Mutations in a minibinder against a KOW domain-containing protein

The target is a KOW domain-containing protein from Bacillota.

Target sequence: MENWYVIQVRSGHEHQIAQSCRFRIADDILKECFIPEYKTRKKYRGQWHDVQAVLFKGYVFMISDQVDELFNELKKIPDLTKMIGKKKDIIYPLPEHEVHFLQSFSDDEHLVDMSYGFIEGDKITITRGPLMGKEGSIRKIDRHKRIAYIEVEFLNQISTVKIGLEIISKT

Starting binder sequence: DEEDEDEDDLEEMFEDLQSMVYRYGPDDPEFQRLLARIMRKRASGNLSPEEKQIFKEYMEILLRMLQEAARARAQ

This is the structural model for those sequences.
């Protein structure tokens, strides 16, 4: 099992700090730096766009077997406090069961694919995608925005996240 | 589908741009297409004060990402 960590950043700075870390921290210290995202489709002025959005807003994921060295390298990132705010602890390990879930839920690029299903009355059935078998975690659906709101465990707490969902039919 | 409320979330468009450039670089066709759309909206001159602030804040972030990527390639 690889050791997964997250750093908490100000929302809107996830990609900026992840890019800086990838370019500035040696690969033997930072084996992987990524942001889990979900695929969805958005319509901007009559035109559809396939996009990805941050799954866990305010968090950047890191894989390292040298966490002390990683911490020292993070302190060298220019304008770090602008991107993370003033936090006492900035690096948090992910429990093994949360790592396993994320690896099963997303692909090798850490993207959660679109799910597809249908609604009969109050019942939703997922026919394709990562939400298959996880219908019980769905708390709300916004069919117009093609989003399902699901509950997941993150940093030992229940968090609500958005996942792409297309409802093919509703009866 | 209704087409009424999906066109003016400038903050979401910028966040989408950040993901596209981060994952695929500035030459990605979807990044270029969405960027052009945002720049046409700016050129129209019809930005609310709120939209102007969003443009200022998010454009600064995007430009820093592009500058850092260019600097890394020069090394």
């Amino acid at each position: 099992m690889e050791n997964w960590y997250v750093i908490q950043v100000r929302s809107g700075h996830e990609h900026q700090i992840a890019q800086s870390c990838r370019f500035r921290i040696a690969d033997d210290i930072l084996k992987e730096c990524f942001i889990p995202e979900y695929k969805t489709r958005k319509k901007y002025r009559g035109q559809w766009h396939d996009v990805q959005a941050v799954l866990f807003k305010g968090y950047v994921f890191m894989i390292s077997d040298q966490v002390d060295e990683l911490f020292n390298e993070l302190k060298k990132i220019p304008d770090l406090t602008k991107m993370i705010g003033k936090k006492k602890d900035i690096i948090y390990p992910l429990p093994e069961h949360e790592v396993h879930f994320l690896q099963s839920f997303s692909d090798d690029e850490h993207l959660v694919d679109m799910s597809y299903g249908f609604i009969e009355g109050d019942k939703i059935t997922i026919t394709r995608g990562p939400l298959m078998g996880k219908e019980g975690s769905i708390r709300k659906i916004d069919r117009h925005k093609r989003i399902a709101y699901i509950e997941v465990e993150f940093l030992n707490q229940i968090s609500t996240v958005k996942i792409g969902l297309e409802i093919i039919s509703k009866t | 589908d209704e087409e009424d409320e999906d066109e003016d979330d400038l903050e979401e468009m910028f966040e989408d741009l950040q993901s596209m450039v981060y994952r695929y670089g500035p030459d990605d066709p979807e990044f270029q297409r969405l960027l052009a759309r945002i720049m046409r909206k700016r050129a129209s001159g019809n930005l609310s004060p709120e939209e102007k602030q969003i443009f200022k804040e998010y454009m600064e972030i995007l430009l820093r990402m592009l500058q850092e990527a260019a600097r890394a390639r020069a090394q």

All structures and changes in binding described here are computed predictions, not measurements.

1. Does the R37K + R64A variant outperform the baseline, here the starting design, at binding? Binder R37 lies against target Y44 and R45 and hydrogen-bonds to the Y44 backbone, while binder R64 sits near the like-charged target K82. Prediction: No, it underperforms badly. No reliable bound structure emerges, and neither mutation can be blamed alone.

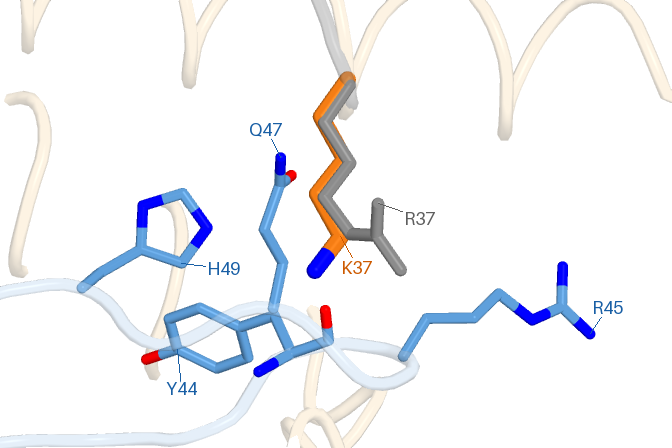
R37K, laid onto the baseline pose near target Y44, R45, Q47 and H49, with the old side chain gray, the new one orange and target residues blue. Dashes in these pictures mark polar contacts in a single prediction; the discussion ignores those that don't recur across predictions.

2. Suppose E12Q + M13L were introduced into binder helix 2, where E12 forms a salt bridge with target K42 and M13 rests on target Y44. What would happen to binding? Prediction: It would probably weaken, so the baseline stands. The variant cannot be placed with confidence. Losing the charge pair may contribute, as may the change to a branched leucine.

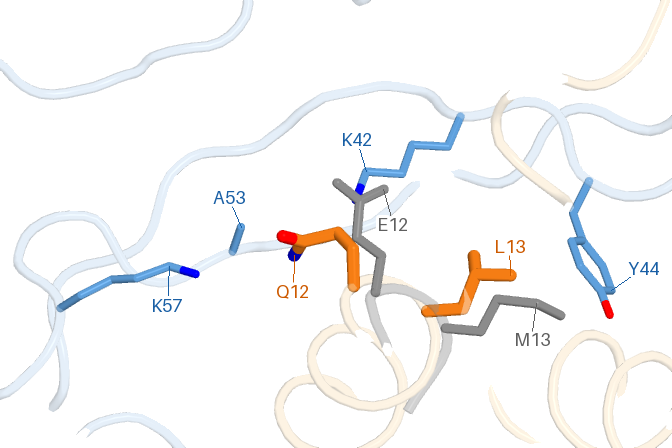
E12Q + M13L, with target K42, Y44, A53 and K57.

3. True or false: D16K strengthens binding to the target. In binder helix 2, D16 forms a salt bridge with target K42, touches V51 and hydrogen-bonds to Y44. Prediction: False; modelled binding gets much weaker, and the mutation is dropped. The new contacts are uncertain, but a lysine facing target K42 probably turns attraction into repulsion.

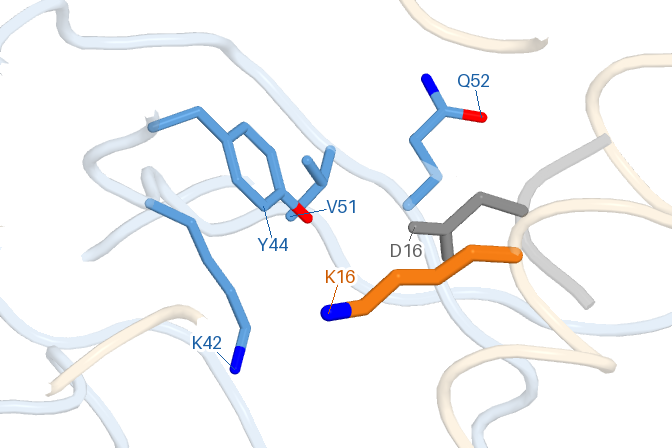
D16K, with target K42, Y44, V51 and Q52.

4. Is it true that D9S, at a binder loop position with no lasting target contact, would leave binding unaffected? Prediction: No, binding would be expected to rise, and this variant becomes the baseline. S9 makes no lasting contact either. Binder D8 gains a salt bridge with target K42, while binder M13 and D16 lose contacts with target Y44. The benefit may be indirect, through a repositioned loop.

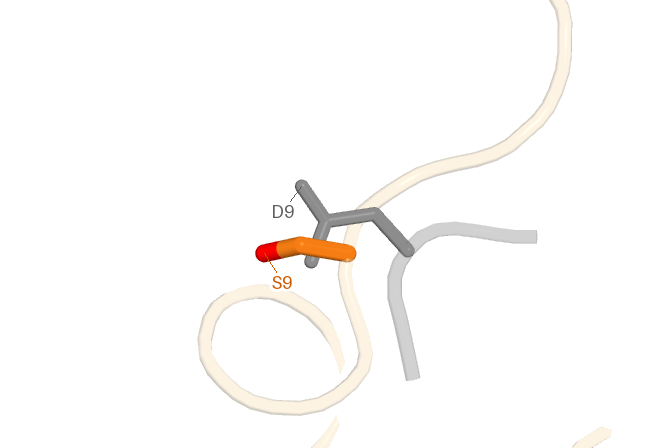
D9S, with no target residue close enough to be drawn.

5. Characterise the effect of R64I on binding. In the baseline, R64 of binder helix 4 forms a salt bridge with target D79. Prediction: Unfavourable; computed binding suffers greatly, so arginine stays. The model settles on no dependable pose. Isoleucine cannot pair with aspartate, which suggests that positive charge matters here.

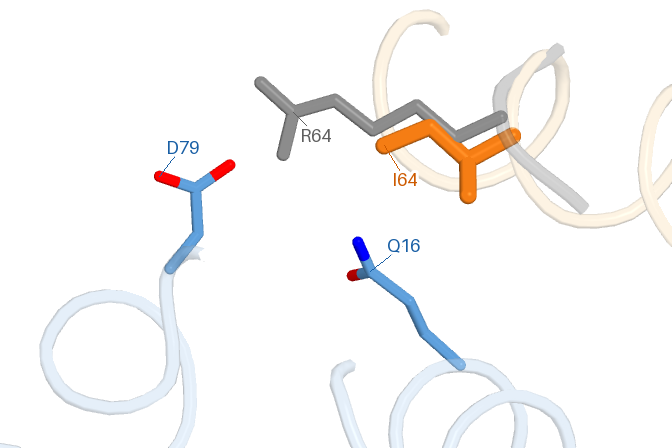
R64I, with target Q16 and D79.

6. Does the R37Y + A69W variant outperform the baseline at binding? R37 in binder helix 3 leans on target Y44, and A69 in helix 4 only grazes target Q19 and F23. Prediction: Yes, it outperforms, and both mutations are kept. Y37 lies against target R45, while W69 hydrogen-bonds to target Q19 and meets F23. Tyrosine removes a positive charge near a basic patch and tryptophan adds aromatic surface; either or both could explain the gain.

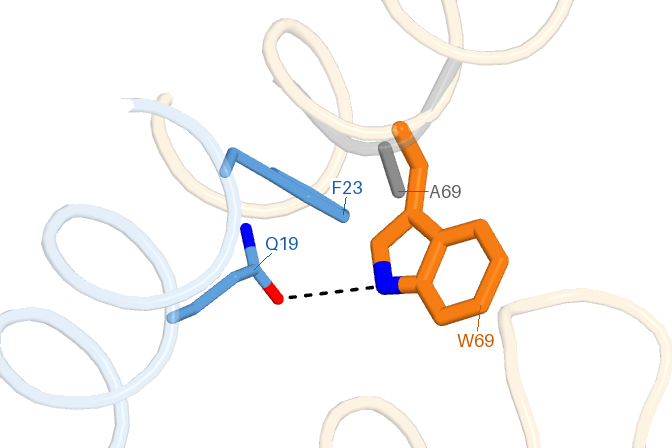
A69W, with target Q19 and F23.

7. Suppose E12W + S19H were introduced into binder helix 2. E12 now only brushes target K42, while S19 touches target H15 and hydrogen-bonds to E37. What would happen to binding? Prediction: It would probably weaken, and neither mutation is kept. W12 rests on target K42 and H19 hydrogen-bonds to target E37 and Q52, but binder D16 loses its salt bridge with K42. The bulkier residues may displace more useful contacts than they add.

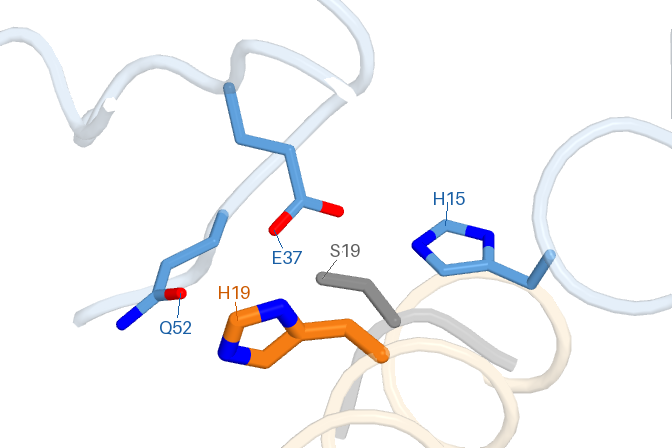
S19H, with target H15, E37 and Q52.

8. True or false: E7F strengthens binding. E7, in a binder loop, hydrogen-bonds to the backbone of target R45. Prediction: False; computed binding is essentially unchanged, and the baseline stays. F7 finds no stable partner, so the lost hydrogen bond seems to be worth little.

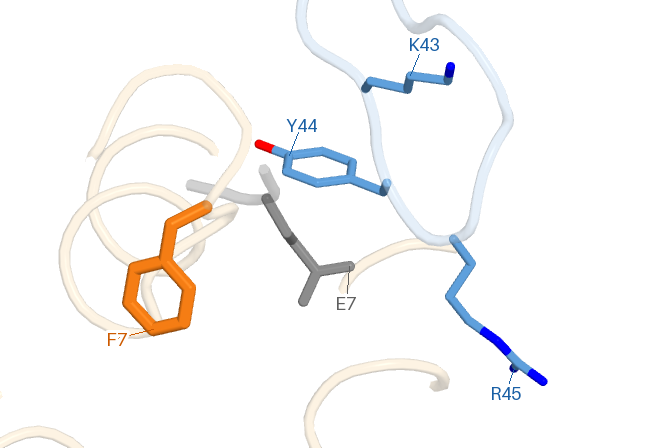
E7F, with target K43, Y44 and R45.

9. Is it true that Y22F + R64K would leave binding unaffected? Y22 in binder helix 2 nestles among target H15, A18, Q19 and R22, hydrogen-bonding to R22 and the C33 backbone. Binder R64 pairs with target D79. Prediction: No, binding would be expected to rise, and both mutations enter the baseline. F22 keeps the packing without the hydrogen bonds, and K64 keeps the salt bridge despite lying near target K82. The hydroxyl appears dispensable, though neither mutation can be credited alone.

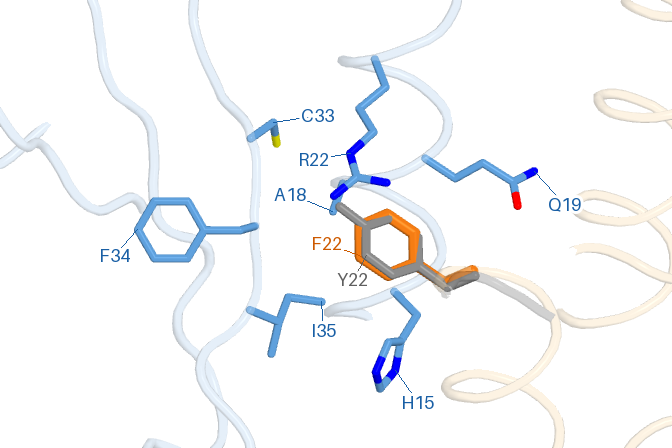
Y22F, with target H15, A18, Q19, R22 and C33.

10. Characterise the effect on binding of Y37R, which restores the starting residue where binder Y37 lies against target R45. Prediction: Unfavourable; modelled binding suffers greatly, so tyrosine stays. R37 contacts target Y44 instead, and binder D6 loses its salt bridge with target K43. This single mutation shows that Y37 matters in its own right, plausibly because a neutral ring suits target R45 better than another positive charge does.

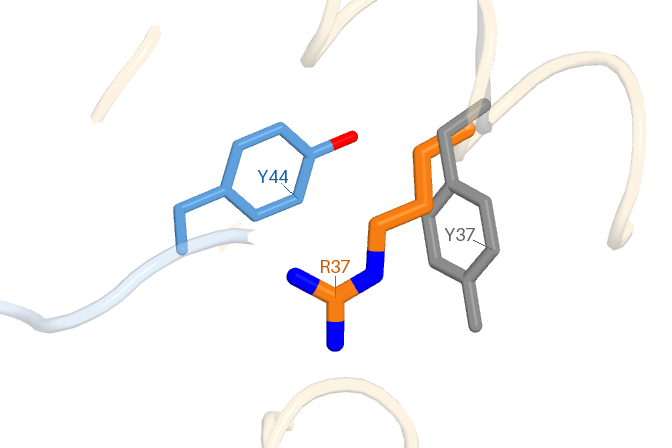
Y37R near target Y44, with the old binder laid onto the new pose.

11. Does the Q18L variant outperform the baseline at binding? Q18 in binder helix 2 touches target H15. Prediction: No, they perform alike, and glutamine is retained. L18 touches the same histidine, suggesting that this contact does not need the amide.

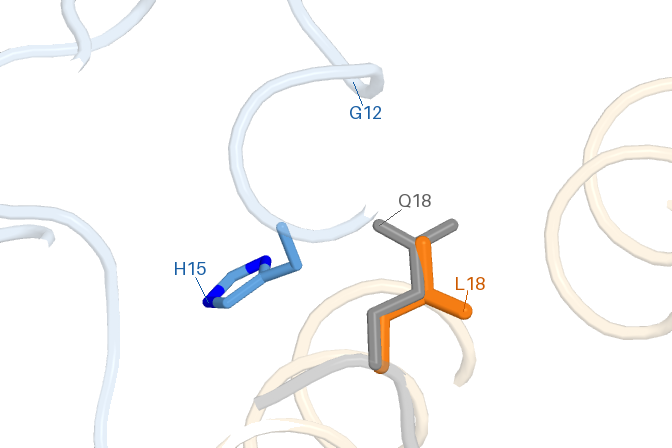
Q18L, with target G12 and H15.

12. Suppose E68P were introduced into binder helix 4, where E68 hydrogen-bonds to target Q19 and S20 and rests against S20 and F23. What would happen to binding? Prediction: It would probably weaken, so the baseline holds. P68 keeps only the contact with target F23, and binder A72 loses its own contact with that ring. Proline cannot replace the hydrogen bonds and may also distort the helix.

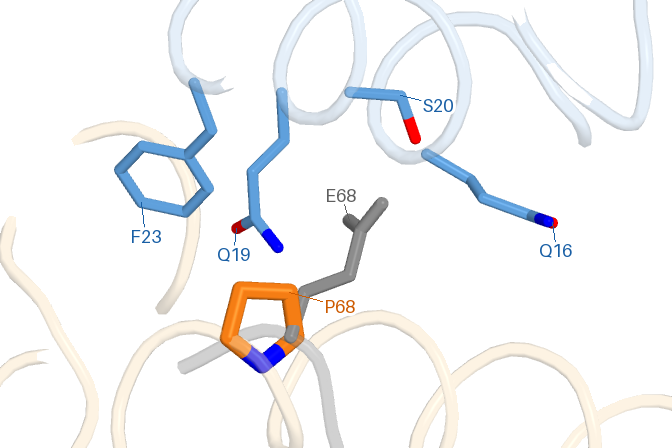
E68P, with target Q16, Q19, S20 and F23.

13. True or false: A72L strengthens binding. A72 in binder helix 4 sits against target F23. Prediction: False; computed binding gets far weaker, and alanine stays. There is no trustworthy pose to inspect, but leucine may be too large to let the helix lie close to the ring.

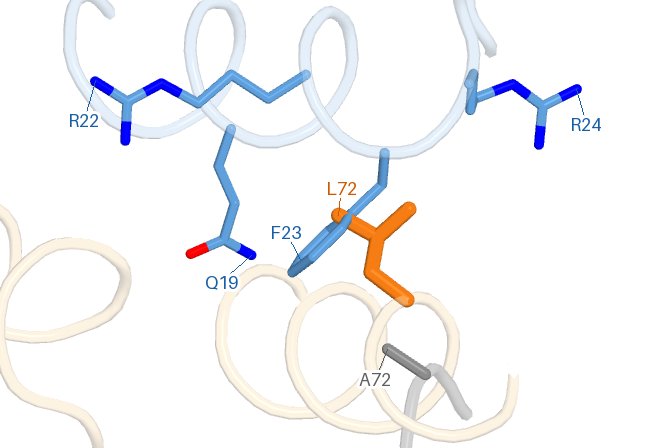
A72L, laid onto the baseline pose near target Q19, R22, F23 and R24.

14. Is it true that M65Y would leave binding unaffected? M65 in binder helix 4 lies across target H15, Q16 and Q19, and its backbone hydrogen-bonds to Q19. Prediction: No, binding would be expected to drop sharply, so methionine stays. Y65 touches only target Q19, and contacts shift elsewhere, with binder S19 moving from target H15 to Q52. A rigid ring probably fits poorly where flexible methionine follows the surface.

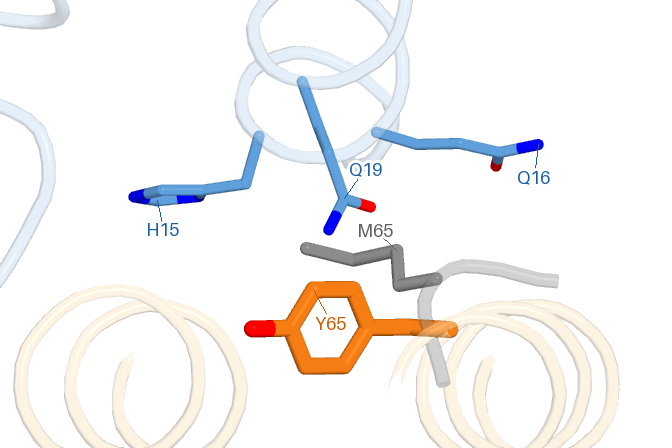
M65Y, with target H15, Q16 and Q19.

15. Characterise the effect of E12K + M65D on binding. Binder E12 makes only glancing contact with target K42, while binder M65 spans target H15, Q16 and Q19. Prediction: Unfavourable; modelled binding suffers greatly, and the pair is dropped. No reliable complex results. K12 may repel target K42, and a short, charged D65 may forfeit methionine's packing, but the effects cannot be separated.

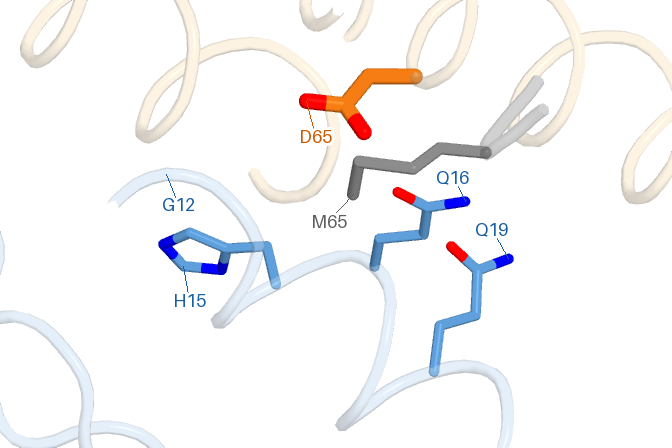
M65D, with target G12, H15, Q16 and Q19.

The best design overall is that of trial 9, carrying D9S + Y22F + R37Y + R64K + A69W. It is predicted to bind far better than the starting design.

Final binder sequence: DEEDEDEDSLEEMFEDLQSMVFRYGPDDPEFQRLLAYIMRKRASGNLSPEEKQIFKEYMEILLKMLQEWARARAQ

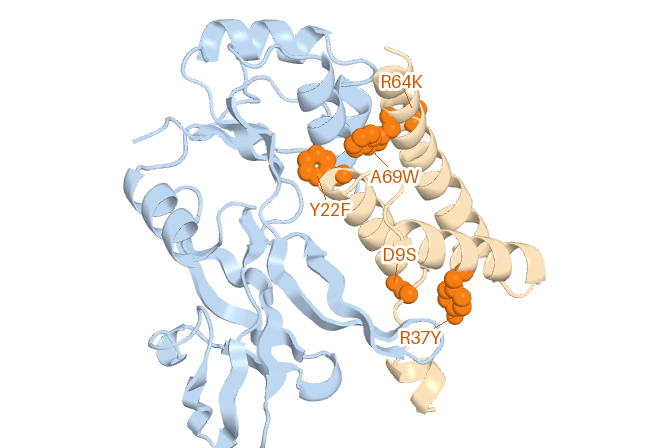
The final complex, with the target pale blue, the binder pale orange and side chains that differ from the start as orange spheres.

Against the target helix bearing H15, Q19 and F23, the predictions favour a close fit from the binder: flexible methionine at 65, hydrogen-bonding glutamate at 68 and small alanine at 72. Aromatic rings at binder positions 22 and 69 also cover this helix, though each mutation there is tested only in a pair.

Along the target's basic stretch from K42 to R45, the predictions favour an acid at binder position 16, tyrosine at 37 and, apparently indirectly, serine at 9. Binder D6 and D8 add salt bridges there in the final model. Elsewhere, a positive side chain at binder position 64 suits target D79, and binder S19 and R23 engage target E37. Binder positions 7 and 18 tolerate the mutations tried.

The predictions argue against giving the binder a positive charge at 16 or 37, an uncharged residue at 64, tyrosine at 65, proline at 68 or extra bulk at 72. Paired mutations also cast doubt on histidine at 19, aspartate at 65 and replacing the glutamate at 12.